# Substitutions in a minibinder against a DUF3861 protein

The starting design is a 65-residue minibinder whose two helices, joined by a loop, lie against a DUF3861 domain-containing protein from Gammaproteobacteria.

Starting design: SLEEEIERTDRELDRLFADYMGVTAEKYGSPENGFLASIDIAIAYMEVWEEVEKTKKALAKARAQ

Target: MQSETNQVKTGKSKGFRVIIEPIDAVGEMADQRLEFEVEDRENVFATVENIKAHTELDAQSATQLAVGLRILGPMMMQQRKHPLFVNFMPHFKDFMLNLKSTVKRGLGK

Computed backbone of the complex, before any changes:
Amino acid sequence: MQSETNQVKTGKSKGFRVIIEPIDAVGEMADQRLEFEVEDRENVFATVENIKAHTELDAQSATQLAVGLRILGPMMMQQRKHPLFVNFMPHFKDFMLNLKSTVKRGLGK
Amino acid sequence: SLEEEIERTDRELDRLFADYMGVTAEKYGSPENGFLASIDIAIAYMEVWEEVEKTKKALAKARAQ
């Protein structure tokens, strides 16, 4: 079922692929590569642009934060019962409240 | 019961997770509104999660008595 919306592009993906390769590597490190997929229907590239636009972080930091949030958040929610995350959740909430405040100031709200 | 409350709120967490993963600019009318909605949904998820943990502690205490 499709709904009409105005002024936004339509289209979805199952997620995104992350590829990590070493920078300026020598020896056996030059052969290292990490590749994995993240299931995410939200557009991570839009998240990058929103953080760049509304947080005053430089472009590289905003990109790192956006990608990190889209990797970390869903994973913790899927694994919410794992002891590693149980005591971290309140801190993640406080961070998201801070992010909300920061973004609202950037929007003039 | 406390067990039923845990199960109900656990289903609510699943629903909020699905909402969080389903946020798009199209659904919320702009990229900015979608982004703000995703933040609000994440906060709501964590608030429900805190209530689940509180209820689990209450259940554990009741069973120990």
């Amino acid at each position: 079922m499709q709904s009409e919306t105005n002024q936004v592009k339509t289209g979805k993906s199952k997620g995104f692929r992350v590829i990590i390769e070493p920078i300026d590597a020598v020896g056996e490190m030059a052969d290292q590569r990490l590749e994995f997929e993240v299931e995410d229907r939200e557009n991570v590239f839009a998240t990058v642009e929103n953080i760049k636009a509304h947080t005053e972080l430089d472009a590289q930091s905003a990109t790192q934060l956006a990608v990190g949030l889209r990797i970390l958040g869903p994973m913790m929610m899927q694994q919410r019962k794992h002891p590693l995350f149980v005591n971290f959740m309140p801190h993640f909430k406080d961070f998201m409240l801070n992010l909300k405040s920061t973004v609202k100031r950037g929007l003039g709200k | 019961s406390l067990e039923e409350e845990i199960e109900r709120t656990d289903r609510e967490l699943d629903r909020l997770f699905a909402d969080y993963m389903g946020v798009t600019a199209e659904k919320y009318g702009s990229p900015e509104n979608g982004f703000l909605a995703s933040i609000d949904i994440a906060i709501a998820y964590m608030e429900v999660w805190e209530e689940v943990e509180k209820t689990k502690k209450a259940l554990a205490k009741a069973r120990a008595q």

The binder's first helix covers target Pro74 and Met77 and forms salt bridges with Arg80 and Lys81. Its second helix follows a largely nonpolar stretch of the target from Val86 to Leu107. All structures here, and all verdicts on whether binding rises, falls or holds, come from computation rather than measurement.

## M46Q

Binder Met46, in the second helix, rests against target Met89, Phe92 and Lys93. What happens with glutamine in its place?

Result: The variant is predicted to bind worse than the starting design. Gln46 keeps the same neighbours, so the likely cost is burying a polar amide among mostly nonpolar groups.

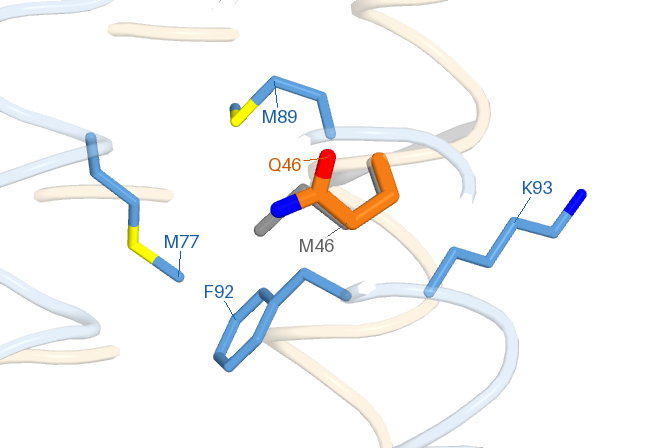
M46Q beside target Met77, Met89, Phe92 and Lys93, with the old side chain gray, the new one orange and target residues blue. These views use one predicted model apiece and draw its polar contacts as dashes; the text counts only contacts that most of the models share.

## I43Y

One turn away, binder Ile43 touches target Met96 and Leu97. How does tyrosine compare?

Result: Predicted binding is about the same, and the starting design remains the current lead. Tyr43 keeps Leu97 and exchanges Met96 for Lys93, apparently an even trade.

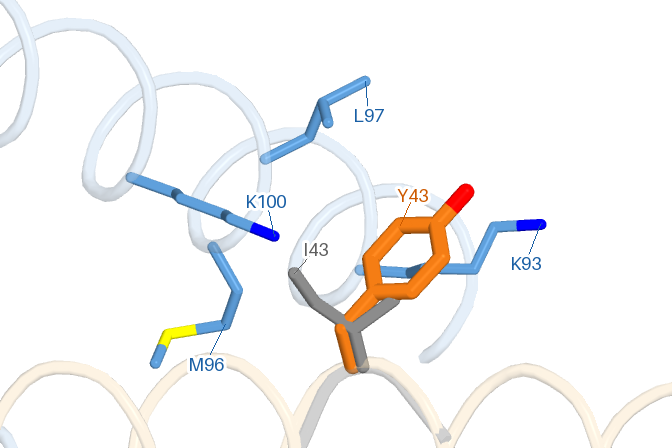
I43Y with target Lys93, Met96, Leu97 and Lys100.

## M46L

What if binder Met46, against target Met89, Phe92 and Lys93, becomes leucine?

Result: The modelled interaction gets stronger, and this variant becomes the current lead. Leu46 meets the same residues. Nonpolar like methionine but less flexible, it may fill the site at a smaller cost in lost motion.

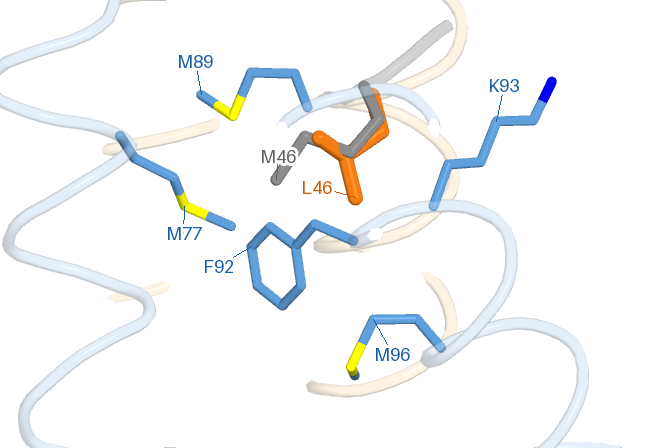
M46L among target Met77, Met89, Phe92, Lys93 and Met96.

## L13W

In the first helix, binder Leu13 lies against target Arg80. What does tryptophan do here?

Result: This variant is less likely to bind than the current lead, by the model. Trp13 still touches Arg80, but the backbone hydrogen bond from binder Asp10 to that arginine disappears, perhaps because the bulky ring displaces it.

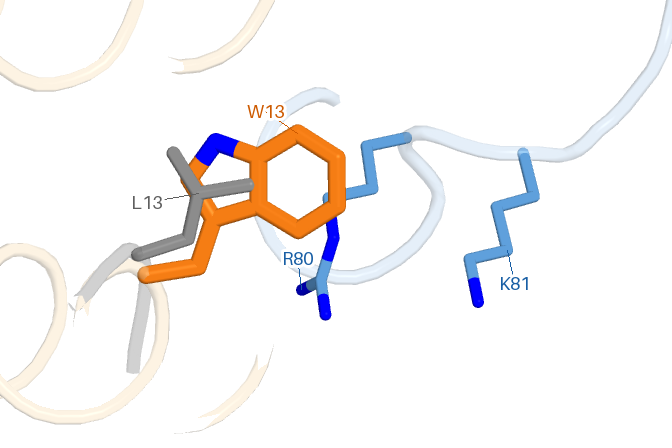
L13W next to target Arg80 and Lys81.

## W49F

Binder Trp49, in the second helix, contacts target Arg80, Val86, Met89 and Pro90. How does phenylalanine fare?

Result: The variant is predicted to bind more tightly, so W49F joins M46L in the current lead. Phe49 keeps all those partners except Pro90, while binder Tyr45 loses its hydrogen bond to Arg80. These losses do not explain the gain, though the smaller ring may fit more easily.

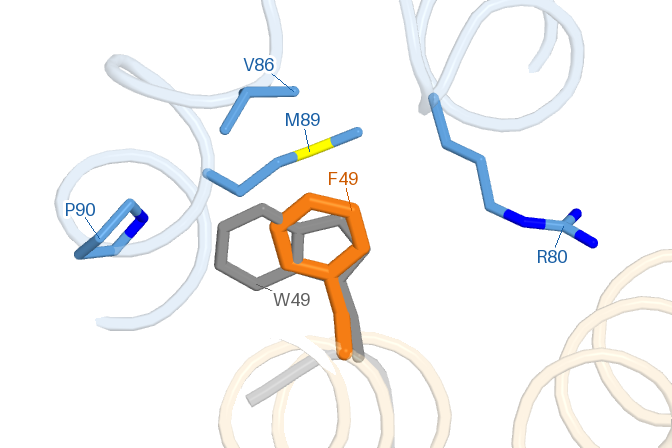
W49F with target Arg80, Val86, Met89 and Pro90.

## L13M and F49V

Binder Leu13 and Phe49 both touch target Arg80, and Phe49 also reaches Val86 and Met89. What follows when they become methionine and valine, respectively?

Result: The modelled interaction gets weaker, and neither substitution is kept. Met13 still meets Arg80, but Val49 reaches only Met89. Arg80 also loses its backbone hydrogen bond with binder Asp10 and its salt bridge with binder Asp14. Valine may be too short, although its effect cannot be separated from methionine's.

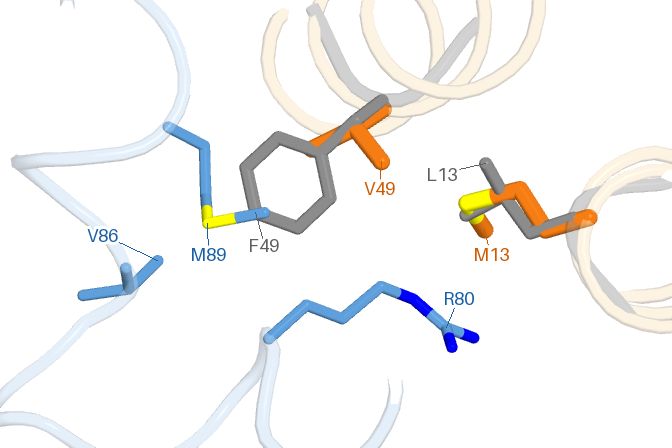
F49V and L13M near target Arg80, Val86 and Met89.

## Y20D

Binder Tyr20, in the first helix, hydrogen-bonds to target Arg70 and lies across Arg70, Pro74 and Met77. What is the effect of aspartate?

Result: The variant is predicted to bind more weakly, so tyrosine stays. Asp20 forms a salt bridge with Arg70, but gives up the ring's packing and brings negative charge near target Glu42. Those costs probably outweigh the new ion pair.

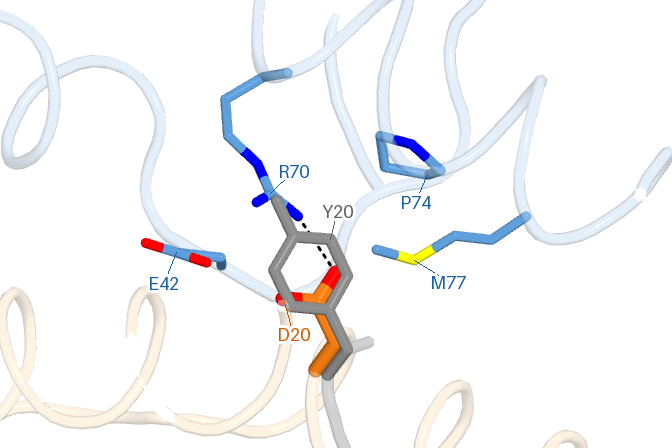
Y20D with target Glu42, Arg70, Pro74 and Met77.

## M21Q and L46F

Binder Met21, in the first helix, touches target Asp40 and Pro74, while binder Leu46 meets Met89, Phe92 and Lys93. How do glutamine at 21 and phenylalanine at 46 compare?

Result: By the model, the variant is less likely to bind, and it is set aside. Gln21 trades its packing for hydrogen bonds to the target backbone at Glu39, Arg41 and Glu42. Phe46 keeps leucine's partners. Lost nonpolar contact at 21, crowding at 46, or both could be responsible.

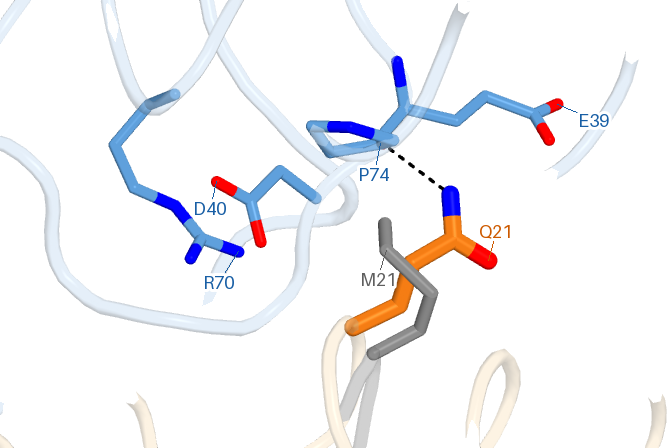
M21Q beside target Glu39, Asp40, Arg70 and Pro74.

## L36F

Binder Leu36, in the second helix, leans on target Leu107. What does phenylalanine change?

Result: The modelled interaction holds roughly steady, and leucine stays. Phe36 reaches target His54 and Val103 as well as Leu107, so touching more residues need not improve a prediction.

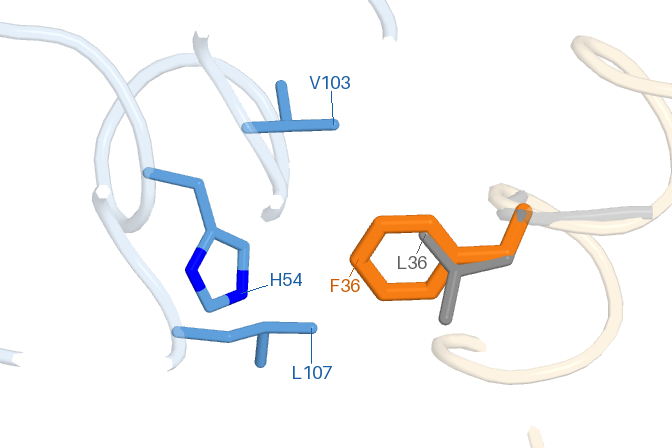
L36F with target His54, Val103 and Leu107.

## E32V and E50Q

In the binder's second helix, Glu32 touches target Leu107 and Glu50 forms a salt bridge with target Lys93. What happens with valine at 32 and glutamine at 50?

Result: The variant is predicted to bind about as well as the current lead and is not carried forward. Val32 still touches Leu107, though binder Leu36 no longer does. Gln50 hydrogen-bonds to Lys93, which may compensate for the salt bridge.

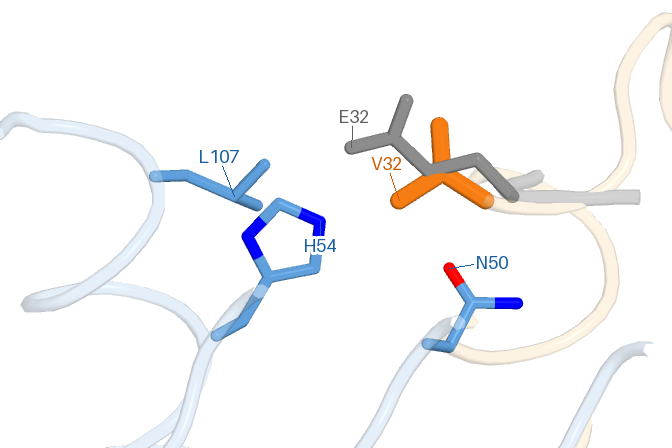
E32V near target Asn50, His54 and Leu107.

## D14Q and Y45V

Binder Asp14 pairs with the charge of target Arg80. Binder Tyr45, in the second helix, rests on target Met77 and hydrogen-bonds to its backbone. What comes of glutamine at 14 and valine at 45?

Result: The modelled interaction gets far weaker, and the current lead stands. Gln14 makes no lasting target contact, and Val45 touches Met77 without the hydrogen bond. Binder Asp10 also loses its salt bridge and backbone hydrogen bond to Arg80. Disruption of this polar network is a plausible cause, but each substitution's share is unknown.

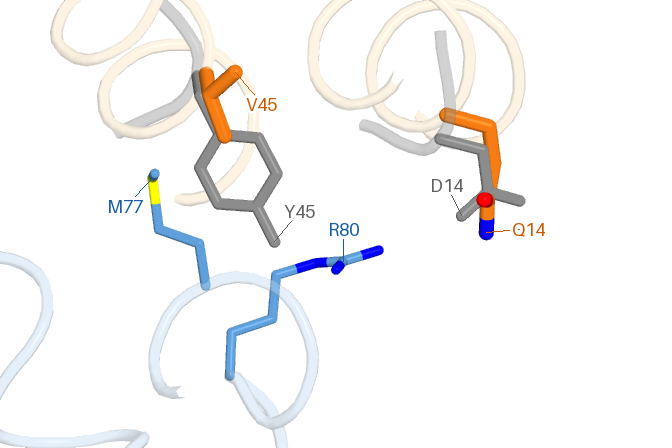
Y45V and D14Q with target Met77 and Arg80.

## F35E

Early in the second helix, binder Phe35 sits against target Thr47, Asn50, Ile51 and Val103. How does glutamate fare there?

Result: Predicted binding is essentially unchanged, and the substitution is not kept. Glu35 loses Thr47 and Ile51, retains Asn50 and Val103, and hydrogen-bonds to target His54. That bond, along with new contacts elsewhere, may offset the missing ring.

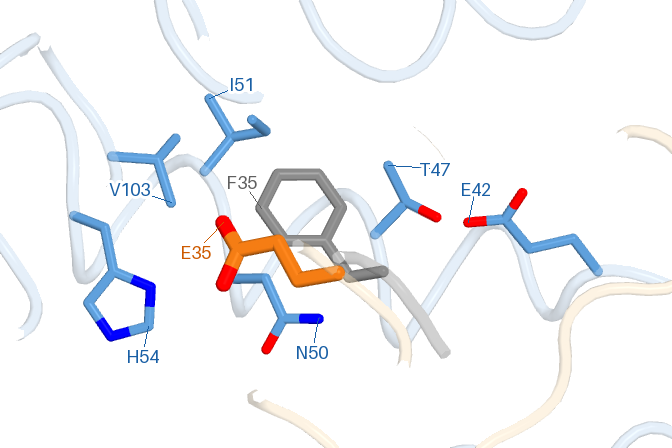
F35E among target Glu42, Thr47, Asn50, Ile51, His54 and Val103.

## E53M

Farther along that helix, binder Glu53 only grazes target Val86. What does methionine do?

Result: The variant is about as likely to bind, by the model, so glutamate remains. Met53 settles against Val86, but this contact is perhaps too peripheral to matter.

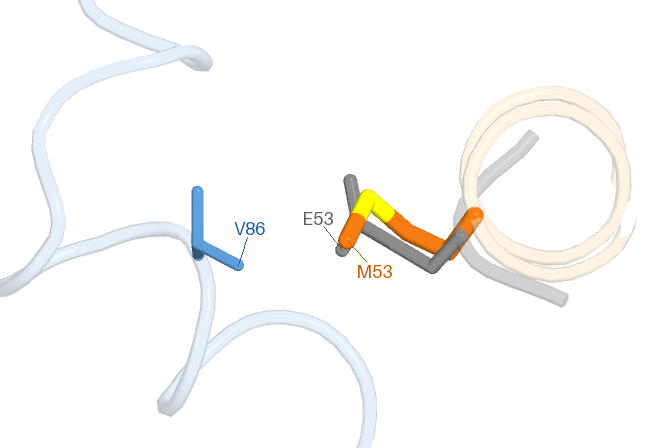
E53M beside target Val86.

## F17Y

Binder Phe17, in the first helix, covers target Pro74, Met77 and Gln78. What is the effect of adding a hydroxyl to make tyrosine?

Result: The modelled interaction stays much the same, and phenylalanine is retained. Tyr17 covers the same residues, suggesting that the ring does the work.

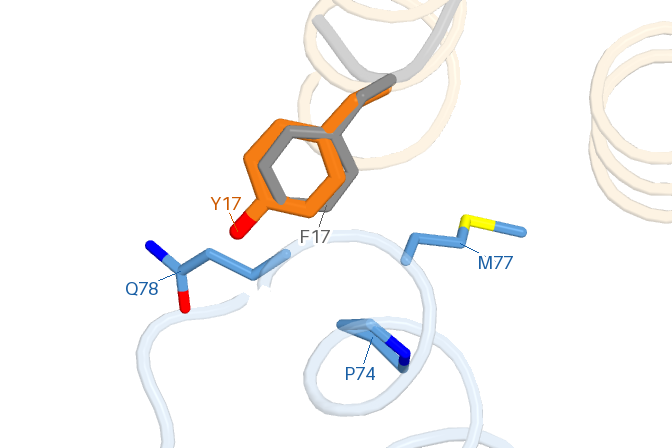
F17Y with target Pro74, Met77 and Gln78.

## G34A and F35Y

Binder Gly34 lies at the edge of contact with target Glu42, while binder Phe35 meets Thr47, Asn50, Ile51 and Val103. What if they become alanine and tyrosine, respectively?

Result: The variant is predicted to bind better and becomes the current lead. Tyr35 keeps the ring's partners and adds packing and a hydrogen bond with target His54. Ala34 still hardly reaches Glu42, but alanine generally favors a helix more than glycine does. Either substitution, or both, could supply the gain.

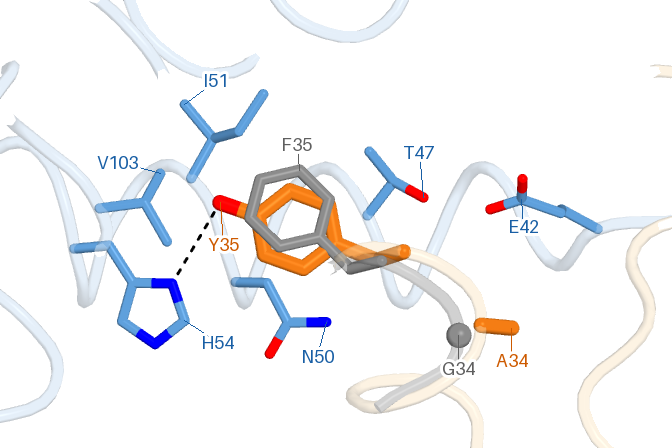
F35Y and G34A with target Glu42, Thr47, Asn50, Ile51, His54 and Val103.

## I39Y and Y45E

In the second helix, binder Ile39 nestles against target Met96, Leu99 and Lys100. Binder Tyr45 now touches target Met77 and Arg80 and still hydrogen-bonds to the Met77 backbone. How do tyrosine at 39 and glutamate at 45 fare?

Result: The variant is predicted to bind far more weakly and is dropped. Tyr39 keeps isoleucine's partners, adding target Val103 and a hydrogen bond to Asn50. Glu45 touches only Met77, without the hydrogen bond, and binder Tyr20 loses contact with Met77. Replacing the ring at 45 with a charge is a likely cost, though crowding at 39 may contribute.

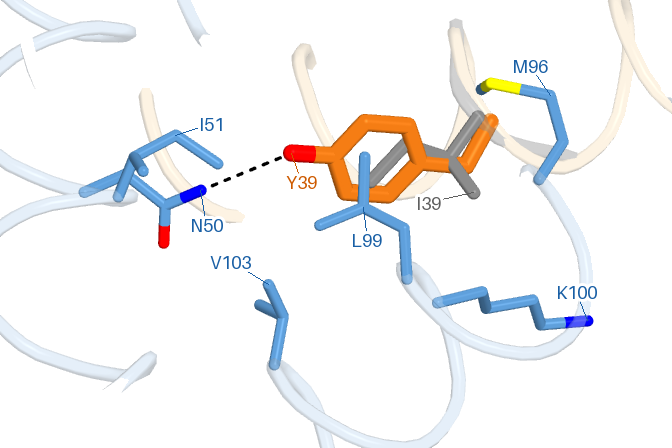
I39Y among target Asn50, Ile51, Met96, Leu99, Lys100 and Val103.

## M46L, W49F, G34A and F35Y together

The best design of the series carries these four substitutions. It is predicted to bind far better than the starting design, and its interface is modelled with confidence.

Final design: SLEEEIERTDRELDRLFADYMGVTAEKYGSPENAYLASIDIAIAYLEVFEEVEKTKKALAKARAQ

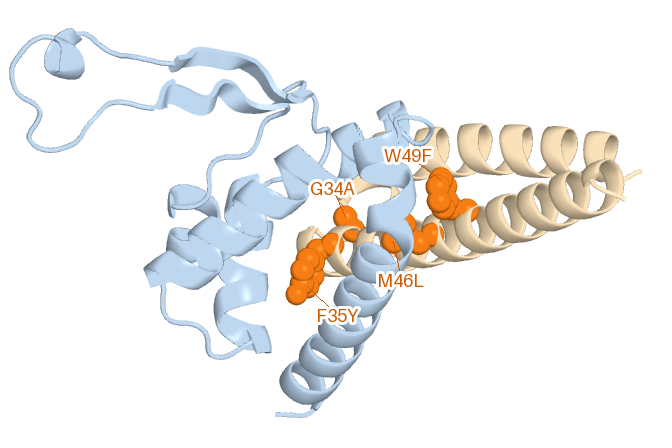
The final complex, with the target pale blue, the binder pale orange and side chains that differ from the start as orange spheres.

## What this target wants

On the binder's second helix, the predictions favor nonpolar side chains of fitting size near target Met89: leucine at 46 and phenylalanine at 49. They also favor tyrosine at 35, within reach of target His54, together with alanine at 34. Binder Ile39 and Ile43 cover target Met96. Binder Tyr45 appears worth keeping for its ring and its bond to the target backbone, since both variants lacking it are predicted to bind far worse, though each has another substitution.

On the first helix, the favored design places aromatic rings at 17 and 20 over target Pro74 and Met77, and surrounds target Arg80 with binder Asp10, Leu13 and Asp14.

The predictions argue against glutamine at 46, tryptophan at 13 and aspartate at 20, and less certainly against valine at 49. Positions 17, 32, 36, 43, 50 and 53 tolerate the substitutions tried, as 35 tolerates glutamate, but extra contacts at 36 or 53 bring no predicted gain.